# A nanobody against a YCII-related domain, one swap at a time

The starting design was a 121-residue nanobody set against a YCII-related domain-containing protein from Actinomycetes. Nothing here was tested at the bench: the structures and all effects on binding were a model's predictions.

Target sequence: MALFAVTYRYEAEQTAEREANKPAHRAWLQARVADGEILTVGPFLDGSGALLLVESDDDESARALVSRDPHCVEGMVSEVVVRPWTPVFGLLAEGH

Starting design: QLQLVETGGGLVKPGGSLRLSCVVSGFDVRFNAMAWVRQAPGKELEWVSSIADDGKEIYYEDSVKGRFTISTDNAKNTLYLQMSSLKPEDTAVYYCARLLKINGEPVISHWGQGTQVTVSS

This is the structural model for those sequences.
């Protein structure tokens, strides 16, 4: 298991469509948080996208997981960036 | 629910022309990268053309450059492939695809049921 920093890019012109899809998206997110697959998630305050911290076996698994997000499935996300990440200090760092 | 419905296929003689249409529902073509892909009998899926989510970057496979043109009509939420100078080697099922960009790489997230194009004397 490893951690991945995942970002979504949103297009401003899709704000209404994204808002309509939000109940499905949030339900999916809550289930992935309950499963431990997503540690935390939130939107960027400028509305340009979202940040997810994903716990997954590898890069391919992290990409497959986020591709099932209703926002990705319904075309509300124009780009996904998946980057392996490790916490060095703070609440998420184990053994530090 | 996302749907992509391809139409416009058919039988055409070599040198002929066809325009494929892909009517999209459930998402907006102007904010999503889109592609045409094809599969000839017994062959692997082949990229034909793609258009970026802002419409500015267009890719054509070498064998179709100068003969095929990808475009969108945002008002109709439709993707097109204008095919001209058709050759027997263009015979395939053509699929419309929505692309999701992951780390800069296009990945097919959705595709339709396809439309048959047959180029034959």
């Amino acid at each position: 298991m490893a951690l991945f920093a995942v970002t979504y890019r949103y297009e401003a012109e899709q704000t209404a469509e994204r808002e309509a899809n939000k109940p499905a998206h949030r339900a999916w997110l809550q289930a992935r948080v309950a499963d431990g697959e997503i540690l935390t998630v939130g939107p960027f305050l400028d509305g340009s996208g979202a940040l997810l911290l994903v716990e997954s076996d590898d890069d391919e698994s992290a990409r497959a997981l986020v591709s099932r997000d209703p926002h990705c499935v319904e075309g509300m996300v124009s780009e996904v960036v998946v980057r392996p990440w490790t916490p060095v200090f703070g609440l998420l760092a184990e053994g530090h | 629910q996302l749907q992509l419905v391809e139409t416009g296929g058919g039988l055409v003689k070599p040198g002929g022309s066809l325009r494929l249409s892909c009517v999209v529902s459930g998402f907006d073509v102007r904010f999503n990268a889109m592609a045409w892909v094809r599969q000839a009998p017994g062959k692997e899926l082949e990229w034909v053309s793609s258009i970026a989510d802002d419409g500015k970057e267009i890719y054509y496979e070498d064998s179709v450059k100068g003969r095929f043109t990808i475009s969108t009509d945002n008002a109709k939420n439709t993707l097109y492939l204008q095919m001209s100078s058709l050759k027997p080697e263009d015979t395939a099922v053509y699929y419309c695809a929505r692309l999701l960009k992951i780390n800069g790489e296009p990945v097919i997230s959705h595709w339709g049921q396809g439309t048959q194009v047959t180029v034959s004397s």

Residues are numbered sequentially along each chain, not by an antibody scheme.

The binder leaned mostly on its CDR3 loop, which lay along a target strand. Its Lys101 and Asn103 formed backbone-to-backbone hydrogen bonds with target Val80, and Lys101 made a salt bridge with target Glu79. Binder Leu100 rested against target Cys72 and Val80, and Ile102 against target Arg63. Binder Arg98 hydrogen-bonded to the target backbone at Cys72 and Val77, and His110 did so at Val73.

Outside that loop, the binder's framework Leu2 touched target Val73 and Glu74. Phe31 in CDR1 lay against target Glu11 and Glu13, while Asp53 in CDR2 paired with target Arg9.

## Mutant 1: N103T

With N103T, the nanobody was predicted to bind more weakly than the start. Asn103 in CDR3 had lain against target Val81 and Val82 and hydrogen-bonded to the backbone of Val80 and Val82. Threonine branches close to its own backbone, which may have suited the strand less well, but the model could not place this mutant reliably. The start remained the working design.

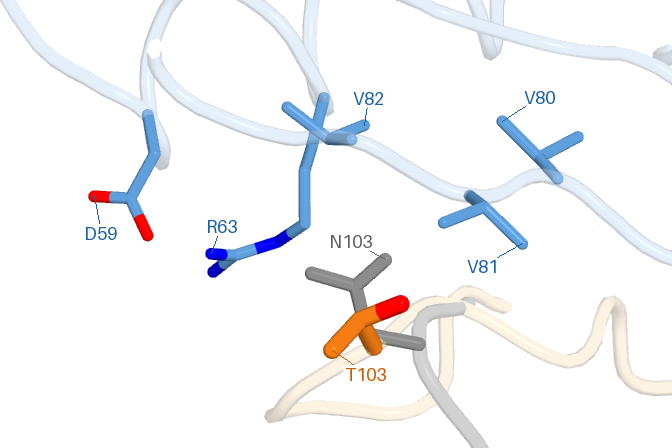
N103T beside target Asp59, Arg63 and Val80 to Val82, with the old side chain in gray, the new one in orange and target residues in blue. These views use one predicted model apiece and draw its polar contacts as dashes; the text counts only contacts that most of the models share.

## Mutant 2: D54K

Predicted affinity rose with D54K. Asp54 in CDR2 had no lasting partner on the target, whereas the lysine formed a salt bridge with target Glu13. That loop also carries Glu11, so a positive charge probably suited it better than another negative one. Elsewhere, binder Arg98 gained a hydrogen bond to the backbone of target Val73, while binder Leu100 lost contact with target Cys72 and Val80. D54K joined the working design.

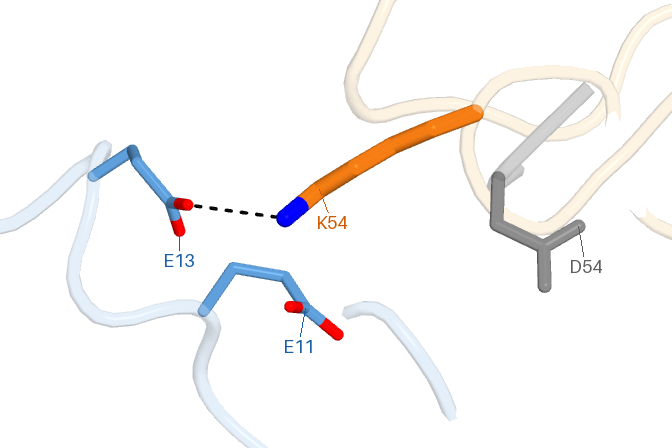
D54K with target Glu11 and Glu13.

## Mutant 3: N103M

Computed binding went down sharply with N103M. Methionine is longer than asparagine and lacks the amide that had bonded to the backbone of target Val82. Either difference could have mattered, but there was no trustworthy structure in which to check. The working design kept Asn103.

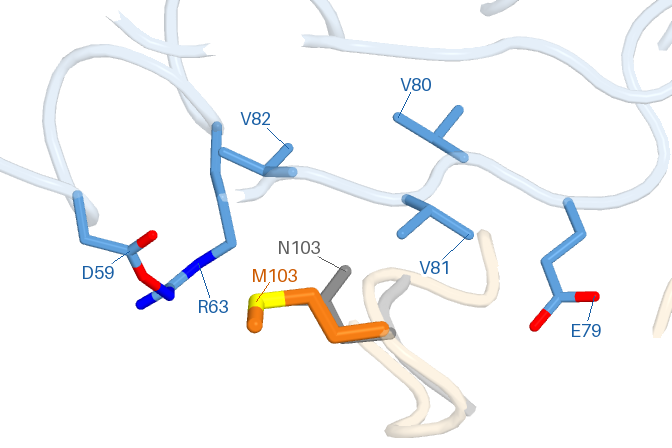
N103M with target Asp59, Arg63 and Glu79 to Val82.

## Mutant 4: D28T

The D28T mutant was predicted to bind more tightly. Asp28 in CDR1 had made no consistent contact, but threonine hydrogen-bonded to Glu17 on a target helix. A hydroxyl can donate a hydrogen bond to glutamate, whereas aspartate would repel it, which plausibly explains the gain. Binder Leu100 also settled back against target Val80. The working design now carried D28T+D54K.

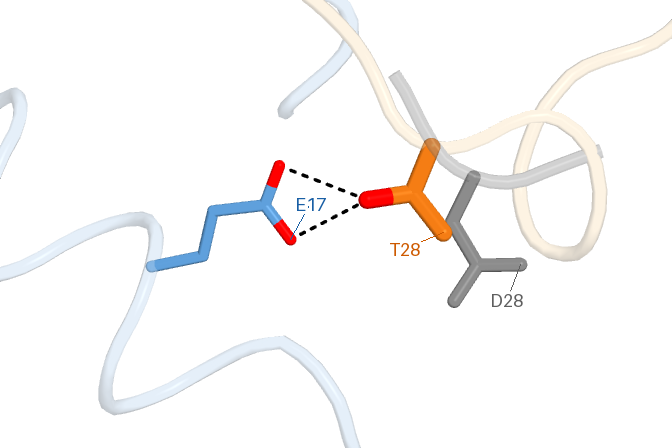
D28T with target Glu17.

## Mutant 5: R98H

R98H left predicted affinity about where it was. Arg98 in CDR3 had hydrogen-bonded to the backbone of target Cys72 and Val73, and the shorter histidine only grazed those residues and Gly75. New contacts elsewhere may have compensated, including binder Leu100 against target Cys72 and binder Ile102 against target Val80. The swap was not carried forward.

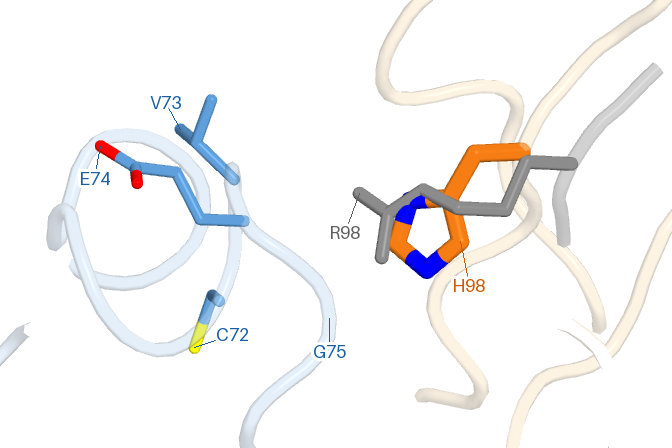
R98H with target Cys72 to Gly75.

## Mutant 6: N32L

By the model, N32L made the nanobody much less likely to bind. In the working design, Asn32 of CDR1 sat against target Gly75 and hydrogen-bonded to its backbone. Leucine's side chain cannot make that bond, and it scarcely reached the glycine.

The links from binder Thr28 to target Glu17 and from binder Lys54 to target Glu11 also disappeared, although binder Phe27 gained contact with target Gln14 and Met76. The asparagine may therefore have helped position the surrounding loops, and it stayed.

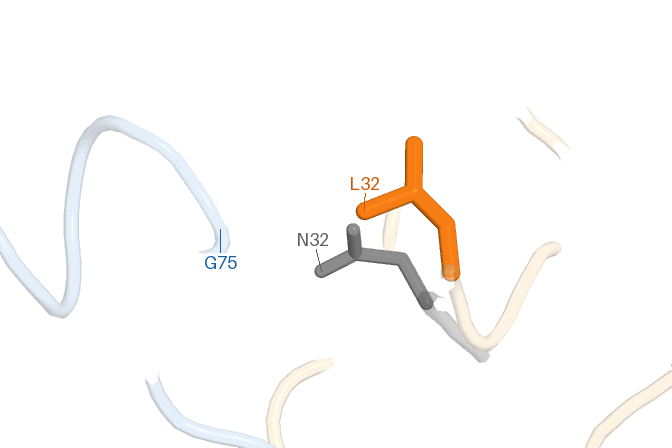
N32L with target Gly75.

## Mutant 7: N103L

Predicted affinity fell steeply with N103L, and the swap was dropped. Leucine resembles asparagine in outline but has no polar group to offer the backbone of target Val82. This suggested that shape alone was not enough, though the mutant's placement was too uncertain to show its contacts.

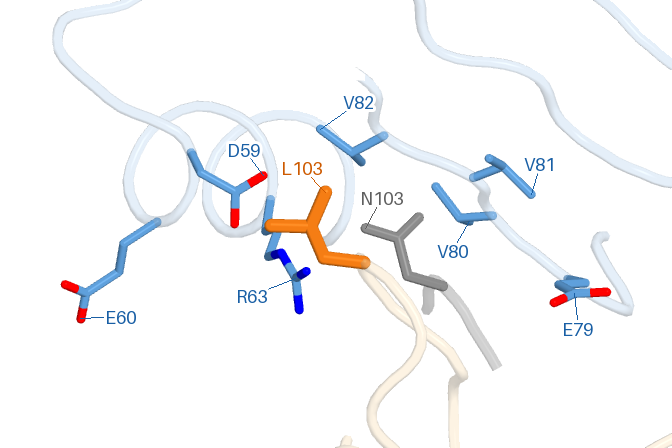
N103L laid onto the working design's pose, with target Asp59, Glu60, Arg63 and Glu79 to Val82.

## Mutant 8: N103D

The N103D mutant was predicted to bind far more weakly. Aspartate kept asparagine's hydrogen bonds to target Val80 and Val82 and even added a salt bridge with target Arg63. A bond from the backbone of binder Gly104 to target Glu79 was lost, but the contacts hardly explain so large a drop. One possibility is the cost of partly burying a charge beside the strand. The working design was unchanged.

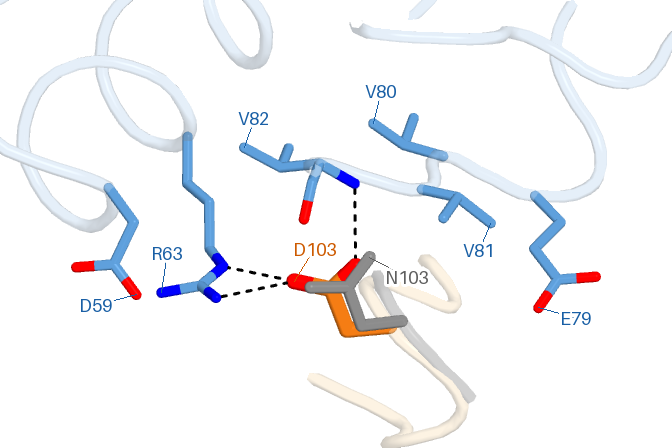
N103D with target Asp59, Arg63 and Glu79 to Val82.

## Mutant 9: N103V

N103V sent computed binding far down. Valine preserved the backbone pairing with target Val80, touched Glu79 and Val81, and bonded through its backbone to target Arg63. However, it gave up both the hydrogen bond and the packing at target Val82, and binder Gly104 lost its bond to target Glu79. The added contacts apparently could not replace asparagine's polar fit, and the swap was set aside.

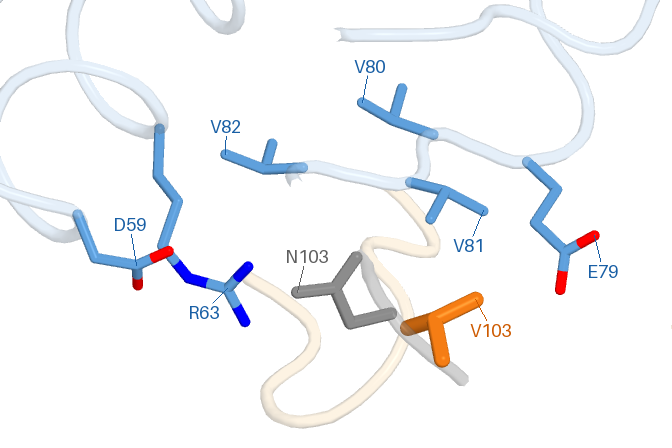
N103V with target Asp59, Arg63 and Glu79 to Val82.

## Mutant 10: F31H

Predicted affinity was much lower with F31H. Phe31 in the working design's CDR1 lay across target Glu13 and Gln14. The smaller, more polar histidine instead hydrogen-bonded to target Glu17, while binder Thr28 lost its own bond to that residue and binder Asn32 came away from target Gly75. The phenyl ring, which was retained, seems to have helped seat the whole loop.

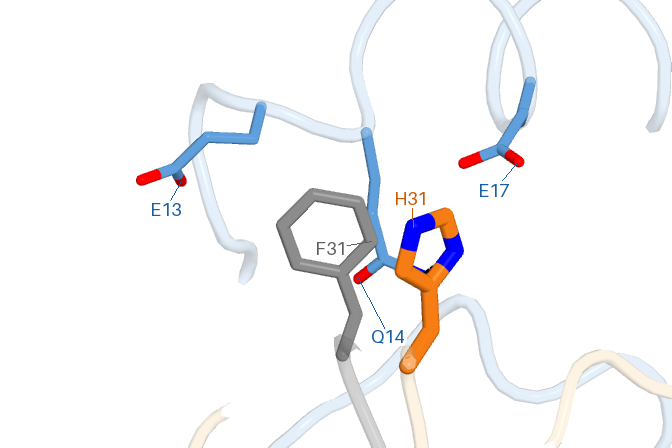
F31H with target Glu13, Gln14 and Glu17.

## Mutant 11: G26D

G26D made binding less likely, by the model. Gly26 in CDR1 had only brushed target Glu74, and aspartate put a negative charge next to that glutamate. Repulsion is the simplest reading, although hydrogen bonds also shifted in CDR3 and binder Lys54 lost its salt bridge with target Glu11. The glycine stayed.

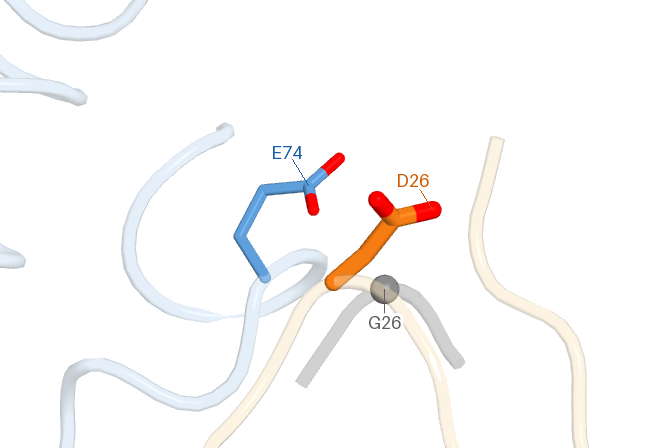
G26D with target Glu74.

## Mutant 12: K101H

Computed binding went down with K101H. Lys101 in CDR3 had rested against target Glu79, despite lying near the like charge of target Arg9. Histidine kept the backbone pairing with target Val80 and avoided that repulsion, but it lost the Glu79 contact. A long, positive side chain beside the glutamate was probably worth more than it cost, and the working design kept it.

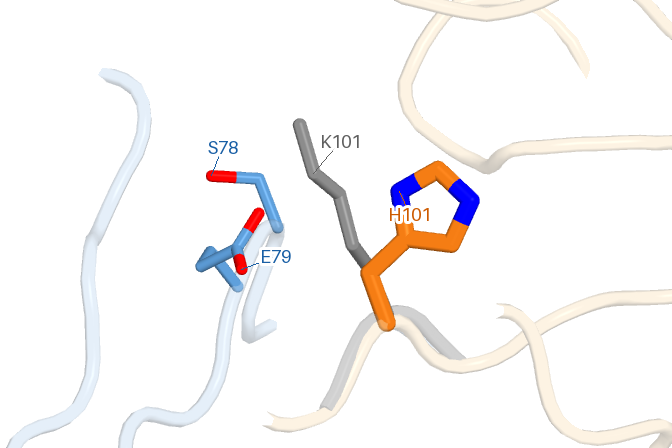
K101H with target Ser78 and Glu79.

## Mutant 13: N103W

With N103W, predicted affinity fell a long way. The model found no dependable arrangement for the complex. Tryptophan was plausibly too bulky for the spot where asparagine met target Val80 and Val82, and the swap went no further.

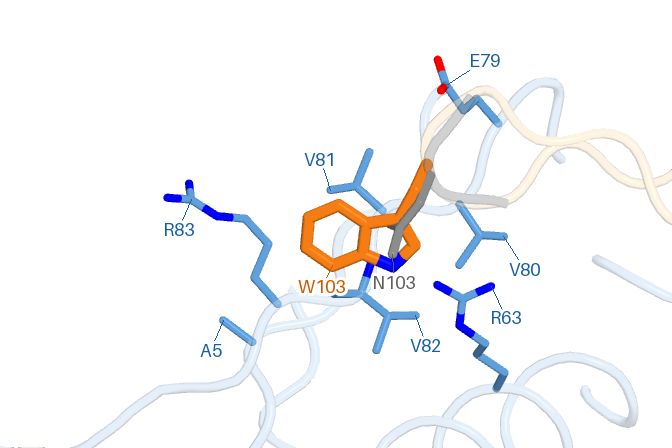
N103W laid onto the working design's pose, with target Ala5, Arg63 and Glu79 to Arg83.

## Mutant 14: N103S

The nanobody carrying N103S was predicted to bind more weakly. Serine preserved the hydrogen bonds to target Val80 and Val82 but no longer pressed against Val82, and binder Gly104 lost its bond to target Glu79. A small, neutral hydroxyl seemed to do only part of asparagine's job, so Asn103 remained.

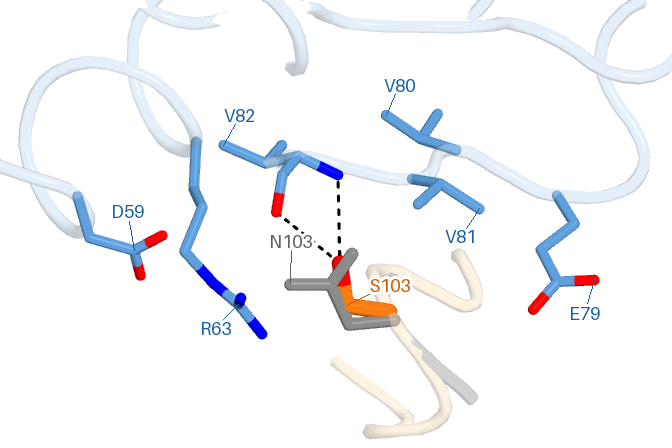
N103S with target Asp59, Arg63 and Glu79 to Val82.

## Mutant 15: R98F

Predicted affinity was lower with R98F. Phenylalanine lay against target Gly75 and made neither of arginine's bonds to the backbone of target Cys72 and Val73. Histidine had lost those bonds without a net penalty, so their absence was unlikely to be the whole cause. This mutant also lost the links from binder Thr28 to target Glu17 and from binder Lys54 to target Glu11, which may have made the difference. Arg98 was kept.

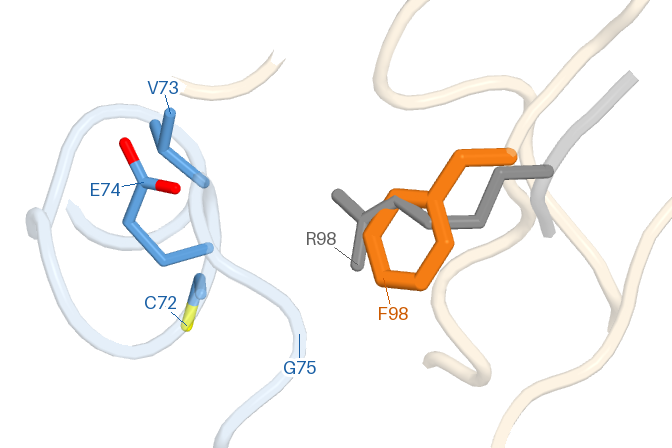
R98F with target Cys72 to Gly75.

## Mutant 16: S109M

Computed binding went up greatly with S109M. Ser109 in CDR3 had no stable contact, whereas methionine reached Ser67 and Cys72 on the target's helical surface. Binder Leu100 also gained contact with target Cys72 and Val77, and binder Ile102 with target Val80.

The long, flexible side chain probably completed a nonpolar patch with those residues. That appeared to outweigh the lost contacts of binder Leu2 with target Val73 and binder Gly104 with target Glu79. S109M entered the working design.

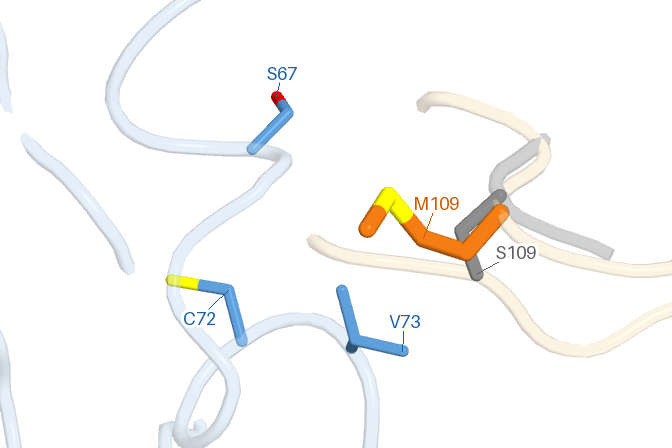
S109M with target Ser67, Cys72 and Val73.

## D28T+D54K+S109M

The best design of the series combined D28T+D54K+S109M. It was predicted to bind far more tightly than the start, and the model was confident of its interface.

Final design: QLQLVETGGGLVKPGGSLRLSCVVSGFTVRFNAMAWVRQAPGKELEWVSSIADKGKEIYYEDSVKGRFTISTDNAKNTLYLQMSSLKPEDTAVYYCARLLKINGEPVIMHWGQGTQVTVSS

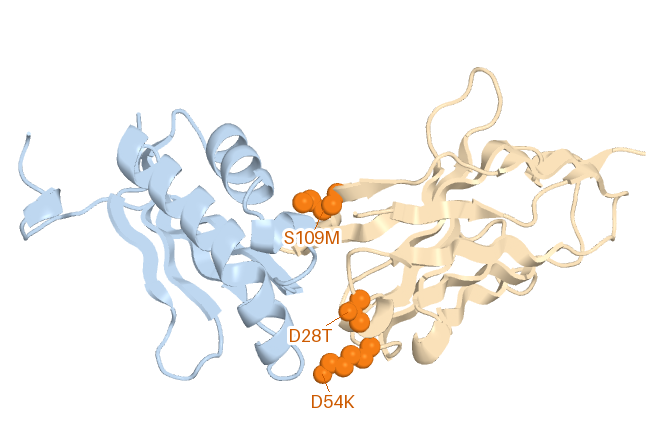
The whole final complex, with the target in pale blue, the binder in pale orange and the side chains of D28T+D54K+S109M as orange spheres.

## What this target wants from a binder

The predictions favored a CDR3 that paired with the target strand around Val80 and Val82. Binder position 103 wanted asparagine: small, neutral, polar serine and threonine fell short, and acidic, nonpolar or bulky replacements did far worse. At binder position 101, lysine suited target Glu79 better than histidine did.

Beside that strand, the model favored nonpolar cover from binder Leu100, Ile102 and Met109 over the target surface around Ser67, Cys72, Val77 and Val80, though of these only position 109 was varied. Binder position 98 accepted arginine or histidine more readily than phenylalanine.

The target's acidic patch favored complementary partners: lysine at binder position 54 for target Glu11 and Glu13, and threonine at 28 for target Glu17. CDR1 also did best with Phe31 against target Glu13 and Gln14, and Asn32 bonded to the backbone of target Gly75. The predictions argued against histidine at 31, leucine at 32, and aspartate at 26, 28 or 54, where the binder faced the target's glutamates.